Target, a T9SS type A sorting domain-containing protein from Ignavibacteriota (possibly a single domain): MVAGFEQINEQAIRDTLASRCLNWLSENVVGIDDQGSLPLAFDLKQNYPNPFNPSTKIAFTLSEKSLTTLKVYDILGNEIITLINEEKPAGTYEVNFDASKLSSGVYLYKLQSNGLVQTRKMLMLK

Starting binder, a 66-residue minibinder: GPDSSRDEKIFEELLESVKEIKNNEKPTKEQKEYQMSLLKDLAEDYISDEEMKEALKEVVKRFMEN

Structure prediction before any mutation:
Amino acid sequence: MVAGFEQINEQAIRDTLASRCLNWLSENVVGIDDQGSLPLAFDLKQNYPNPFNPSTKIAFTLSEKSLTTLKVYDILGNEIITLINEEKPAGTYEVNFDASKLSSGVYLYKLQSNGLVQTRKMLMLK
Amino acid sequence: GPDSSRDEKIFEELLESVKEIKNNEKPTKEQKEYQMSLLKDLAEDYISDEEMKEALKEVVKRFMEN
């Protein structure tokens, strides 16, 4: 019989709800700029510098906590490297990409989080 | 054109990418069109010499017509 599950676990449920409230406050405060007036969007920015040699910065924003990947592909669609593969809270991020071991060429970088996807192109010129 | 070795370097790299895409048997025609459109956008954005920019776009256009 599982009829008493909620009653037996009421302390655990209350502790979980308290944790969720604290997480909500943390995520909303951290993921919003100092002014707190605009929500964060899911947005992949153009790398800078571009063209680059051999390093560039890739910036993006996340609207929600979710498993996030940032992957680099060559122009033919072959996956080259994964820069991010982890859960990330809502917020603003910047990643350095070092292509010193790659040849000159056109590369794509794809951000995926919470079922959303954006892709951009970059040009490495040694 | 009167312009810099930077434009020439960008042009040569984009042209090599056109050749790579054209010679690749794996991608579908639609995938090749997408890949070529990316090269056209890069030429528009980063080549300053208008004649070189238009030359790259014409190469892409002719590939897309075949």
């Amino acid at each position: 019989m599982v009829a008493g599950f909620e009653q037996i676990n009421e302390q655990a449920i209350r502790d979980t709800l308290a944790s969720r409230c604290l997480n909500w406050l943390s995520e909303n405060v951290v993921g919003i700029d100092d002014q707190g007036s605009l929500p964060l969007a899911f947005d992949l920015k153009q790398n800078y510098p571009n063209p680059f040699n051999p390093s560039t910065k890739i910036a993006f924003t996340l609207s929600e906590k979710s498993l996030t990947t940032l992957k680099v592909y060559d122009i033919l669609g072959n996956e080259i490297i994964t820069l991010i593969n982890e859960e990330k809270p809502a917020g603003t991020y910047e990643v350095n990409f070092d292509a010193s071991k790659l040849s000159s060429g056109v590369y794509l970088y794809k951000l995926q989080s919470n079922g959303l996807v954006q892709t951009r192109k970059m040009l490495m010129l040694k | 054109g009167p312009d810099s070795s930077r434009d020439e370097k960008i042009f040569e790299e984009l042209l090599e990418s056109v050749k790579e895409i054209k010679n690749n048997e794996k991608p579908t025609k639609e995938q090749k069109e997408y890949q070529m459109s990316l090269l056209k956008d890069l030429a528009e954005d980063y080549i300053s010499d208008e004649e070189m920019k238009e030359a790259l776009k014409e190469v892409v256009k002719r590939f897309m017509e075949n």

The target site comprises strand residues Gly105, Val106, Leu108, Lys121 and Leu123, and loop residues Asn50, Pro51, Ile75, Leu76, Ser104, Leu125 and Lys126. The binder meets it with two helices. All structures and effects here are predictions, not measurements. Each mutant changes the binder and is compared with the reference, the best design so far.

## Mutant 1

With arginine in place of Ile10 and methionine in place of Tyr34, predicted binding is much weaker. No reliable complex emerges. Ile10 rests on the target's Leu123 and Leu125, where a charge probably fits poorly, while Tyr34 only grazes target Thr119.

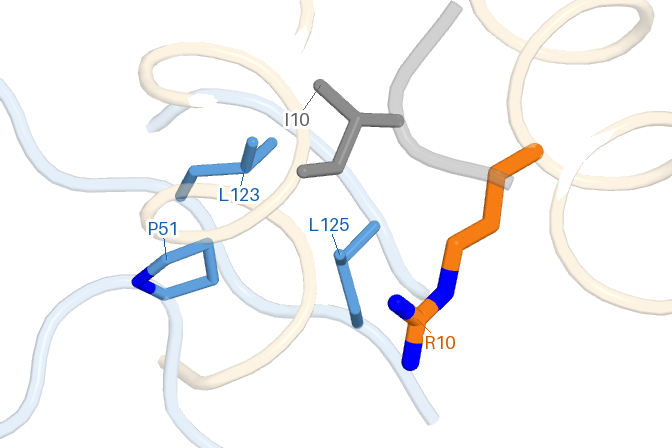
Arginine in place of Ile10, overlaid on the reference pose near target Pro51, Leu123 and Leu125, with old side chains gray, new ones orange and target residues blue. These views use one predicted model apiece and draw its polar contacts as dashes; the text follows the consensus of the predictions, so the two can differ.

## Mutant 2

Arginine in place of Lys9 and threonine in place of Glu13 raise predicted affinity. Lys9 hardly reaches the target, whereas arginine hydrogen-bonds to the backbone of target Lys126. Thr13 keeps glutamate's packing on target Ser104, Gly105 and Leu125 but loses its hydrogen bond to the Gly105 backbone. This mutant becomes the reference.

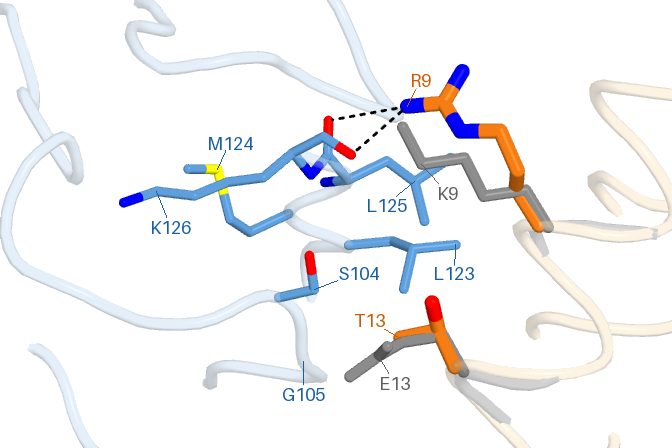
Arg9 and Thr13 beside target Ser104, Gly105, Leu125 and Lys126.

## Mutant 3

Proline in place of Ser17, phenylalanine in place of Tyr34 and serine in place of Leu38 are together predicted to be harmless, but bring no gain. Pro17 reaches target Ile75, Phe34 meets target Leu108 and Thr119, and binder Glu20 picks up target Leu76. Ser38 loses target Leu108, however, and binder Ile21 and Leu39 lose Ile75. These shifts may cancel, and the reference stands.

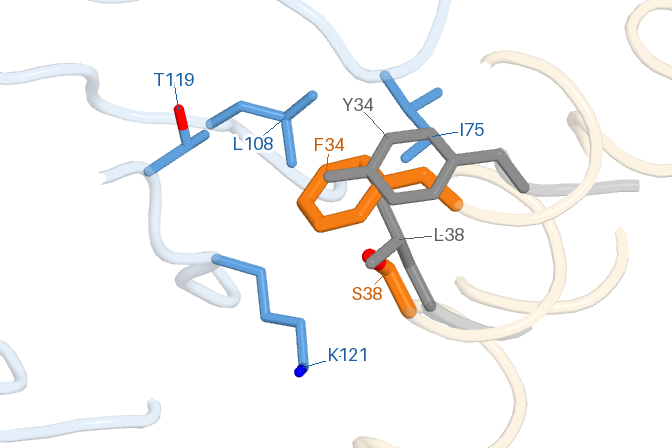
Ser38 and Phe34 near target Leu108, Thr119 and Lys121.

## Mutant 4

Given leucine in place of Ile21 and tryptophan in place of Tyr34, the modelled interface deteriorates sharply. Residue 21 still lies against target Ile75, and residue 34 trades a glancing contact with target Thr119 for one with Leu108. These contacts do not explain the loss.

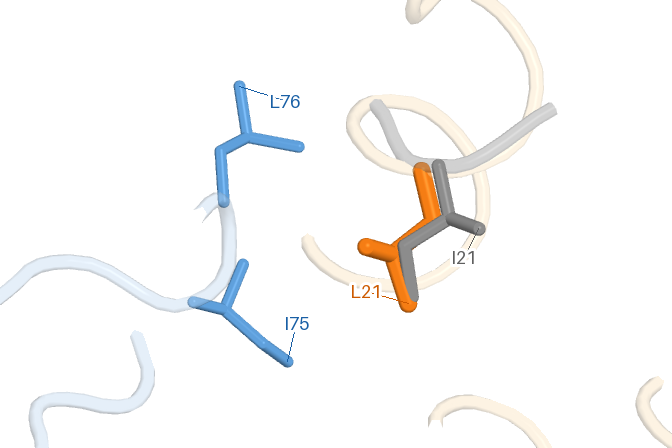
Leucine in place of Ile21 near target Ile75 and Leu76, with the old binder overlaid on the new pose.

## Mutant 5

Tyrosine in place of Arg9 with lysine in place of Leu42 is predicted to be very harmful. The binder has no dependable placement. Arginine's hydrogen bond is removed, and a positive charge replaces a leucine lying against target Val106 and Lys121, plausibly bringing both burial of charge and repulsion.

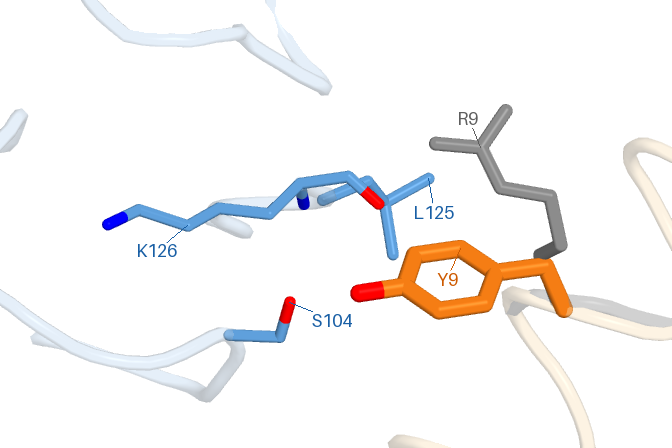
Tyrosine in place of Arg9, overlaid on the reference pose near target Leu125 and Lys126.

## Mutant 6

Predicted affinity is far lower with glutamine in place of Leu14, asparagine in place of Leu42 and glutamine in place of Tyr46. The binding geometry becomes uncertain. Polar amides probably substitute poorly for the leucines near target Val106, and for a ring that packs on target Asn50 and Pro51 and hydrogen-bonds to Asn50.

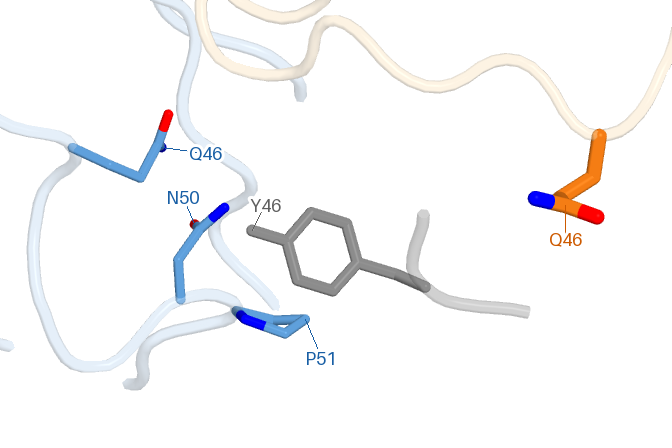
Glutamine in place of Tyr46, overlaid on the reference pose near target Asn50 and Pro51.

## Mutant 7

Carrying glutamine in place of Arg9 and phenylalanine in place of Thr13, the binder is predicted to bind much more weakly. No convincing arrangement is found. Glutamine may be too short to reach the target's Lys126 backbone, and a rigid ring may crowd target Ser104 and Gly105.

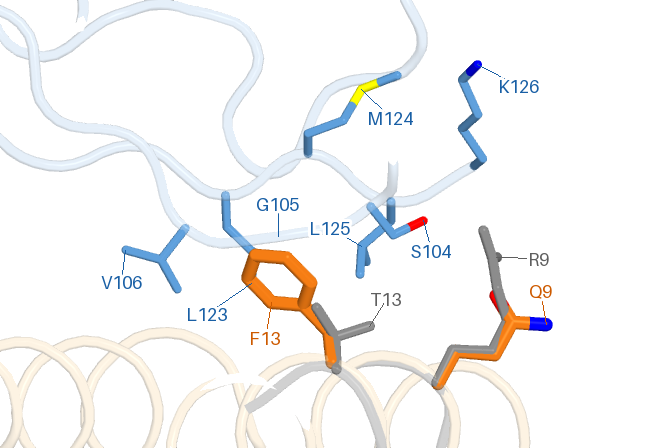
Gln9 and Phe13, overlaid on the reference pose near target Ser104, Gly105 and Lys126.

## Mutant 8

Methionine in place of Ile10, lysine in place of Thr13 and leucine in place of Gln35 greatly weaken predicted binding. The model cannot dock this mutant with confidence. Two compact, branched side chains beside target Leu125 become long and flexible, and Gln35's hydrogen bond to the target's Ile75 backbone is forfeited. Any of these could contribute.

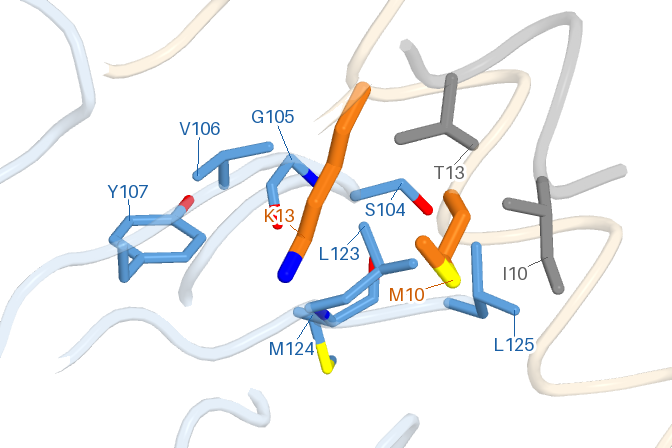
Met10 and Lys13, overlaid on the reference pose near target Gly105, Leu123 and Leu125.

## Mutant 9

The modelled interface deteriorates severely with leucine in place of Gln35 and glycine in place of Tyr46. No trustworthy pose remains. Leucine's side chain cannot hydrogen-bond to target Ile75, and glycine has nothing to lay against target Asn50 and Pro51, so the second helix may lose two anchors at once.

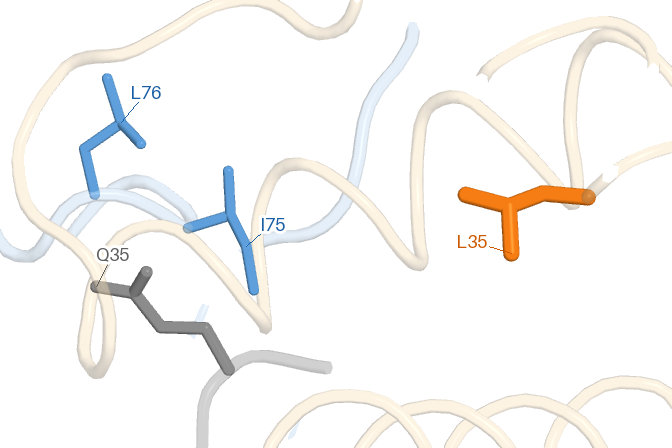
Leucine in place of Gln35, overlaid on the reference pose near target Ile75 and Leu76.

## Mutant 10

With isoleucine in place of Leu38 and glycine in place of Tyr46, predicted affinity is lower. Ile38 keeps target Leu108 and Lys121 and adds Ile75, while binder Arg9 gains target Leu125. Gly46 makes no lasting contact, which suggests that the missing ring outweighs these additions.

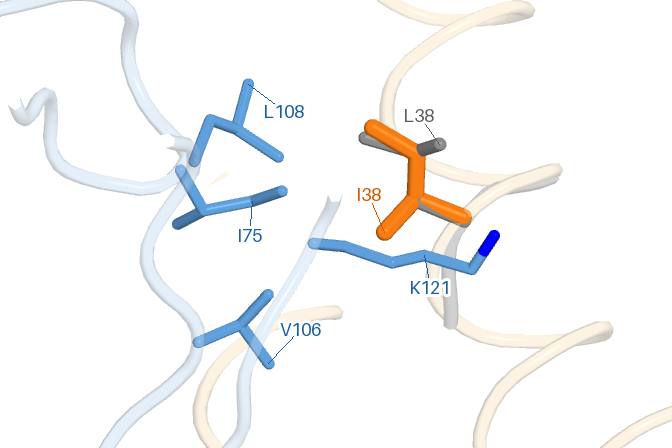
Isoleucine in place of Leu38 among target Ile75, Leu108 and Lys121.

## Mutant 11

Isoleucine in place of Arg9 plus glutamate in place of Asn24 is predicted to be harmful. Residue 24, in a binder loop, touches target Leu76 either way. Ile9 merely brushes target Leu125, and the lost hydrogen bond to the Lys126 backbone is the likelier cause.

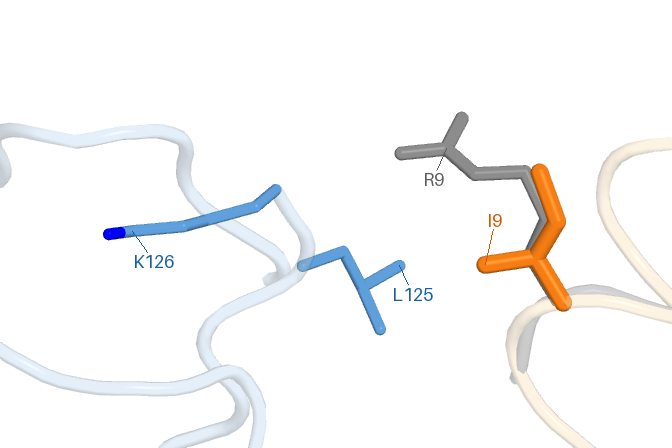
Isoleucine in place of Arg9 near target Leu125 and Lys126.

## Mutant 12

With valine in place of Leu42 and histidine in place of Tyr46, the binder is predicted to bind more tightly. Both keep their predecessors' contacts, including the hydrogen bond from position 46 to target Asn50, and both add target Leu123. Smaller side chains may let the helix settle closer. Elsewhere, Arg9 gains target Leu125 as Thr13 loses it, and Gln35 draws away from target Ile75. Both changes enter the reference.

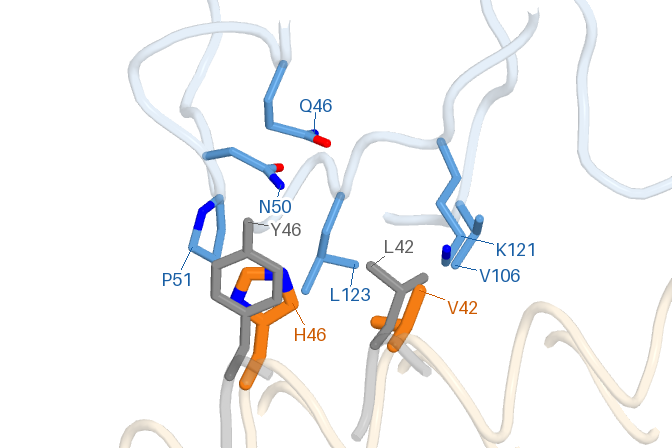
Val42 and His46 near target Asn50, Pro51, Val106 and Leu123.

## Mutant 13

Predicted binding is far weaker with asparagine in place of Ser17 and glycine in place of Leu39. The complex no longer has a well-defined geometry. Ser17 only skims target Ile75, but Leu39 covers both Ile75 and Val106. Glycine probably leaves a gap there and may also loosen the helix.

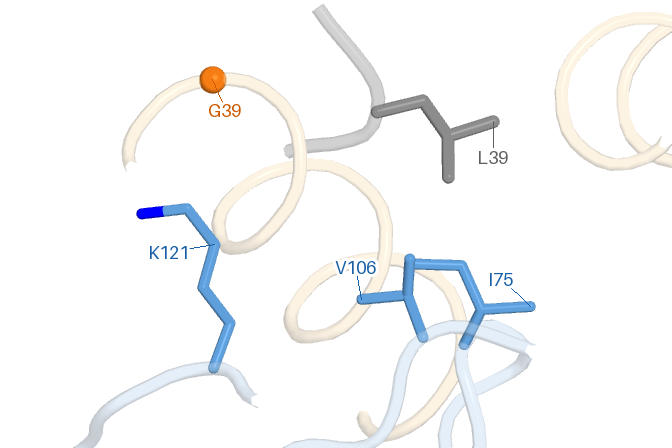
Glycine in place of Leu39, overlaid on the reference pose near target Ile75 and Val106.

## Mutant 14

Arginine in place of Gln35 and tyrosine in place of His46 lower predicted affinity. The loss comes even though Arg35 turns faint contacts with target Ile75 and Leu76 into packing and backbone hydrogen bonds, and binder Asn24 regains Leu76. Tyr46 keeps target Asn50 and Pro51 but misses Leu123, which may matter more, although neither change is tested alone.

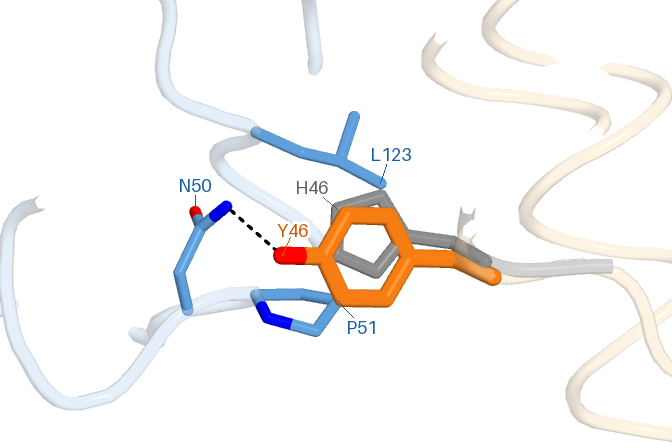
Tyrosine in place of His46 near target Asn50, Pro51 and Leu123.

## Mutant 15

The modelled interface improves with glutamine in place of Ser17, glutamate in place of Asp41 and glutamate in place of Asp45. Each new side chain is longer, and added reach is a plausible explanation. Where serine scarcely meets the target, Gln17 packs against its Ile75, Gly105 and Val106 and hydrogen-bonds to the Val106 backbone. Glu41 preserves a salt bridge to target Lys121, and Glu45 turns a marginal contact into a second one. All three are carried forward.

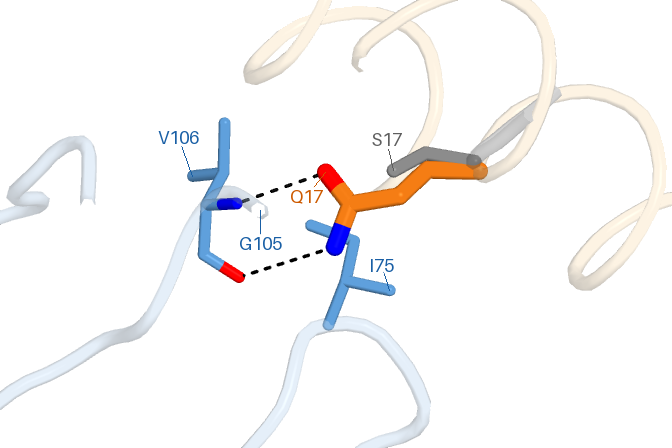
Glutamine in place of Ser17 beside target Ile75, Gly105 and Val106.

## Mutant 16

Phenylalanine in place of Leu14, leucine in place of Gln17 and aspartate in place of Glu41 are jointly predicted to be very harmful. Phe14 gains packing on target Val106 and Leu123, but Leu17 retains only target Gly105 and has no hydrogen bond. Both salt bridges to target Lys121 vanish, although Glu45 is unchanged. Asp41 forms its bridge in the starting design, so the bulkier Phe14 may be shifting the binder.

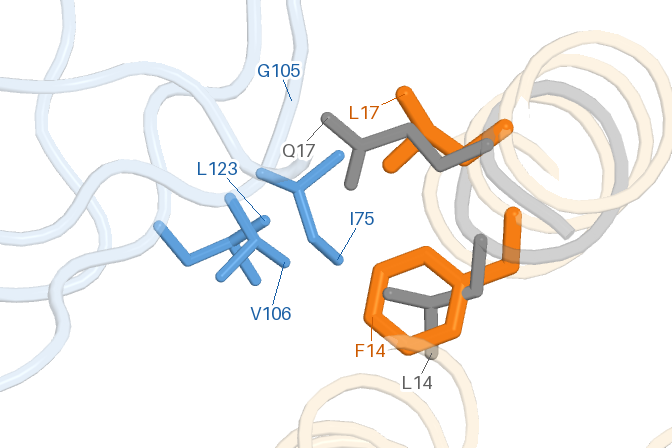
Phe14 and Leu17 near target Gly105, Val106 and Leu123.

## What the predictions favor

The best design is mutant 15, which combines Arg9, Thr13, Gln17, Glu41, Val42, Glu45 and His46. It has a confidently modelled interface and far stronger predicted binding than the starting design.

Final sequence: GPDSSRDERIFETLLEQVKEIKNNEKPTKEQKEYQMSLLKEVAEEHISDEEMKEALKEVVKRFMEN

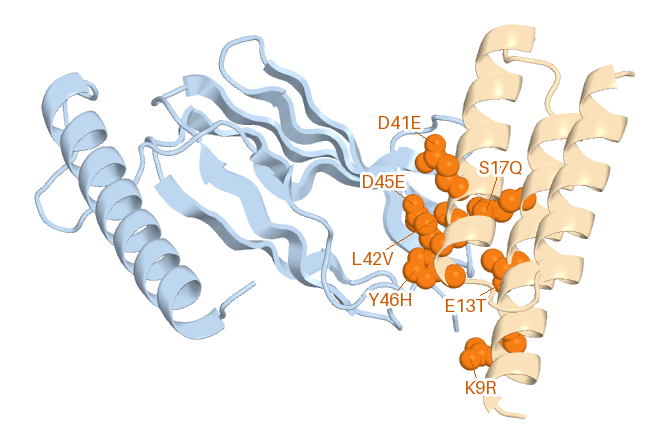
The final complex, with the target pale blue, the binder pale orange and side chains that differ from the start as orange spheres.

Because changes always come in groups, preferences at single positions are inferences. The predictions favor aliphatic side chains at binder positions 10, 21, 38, 39 and 42, covering the target's Ile75, Val106, Leu108, Leu123 and Leu125. Around these, they favor long polar side chains that reach the target backbone: arginine at 9 for Lys126 and glutamine at 17 for Val106. Glutamates at 41 and 45 pair with target Lys121. Compact threonine suits position 13, and a ring suits 46, preferably histidine alongside Val42, where it reaches target Pro51 and Leu123.

The changes to avoid are those seen in mutants with weaker predicted binding: charged or polar side chains at 10 and 42, glycine at 39 or 46, phenylalanine or lysine at 13, and loss of Arg9 or Gln17.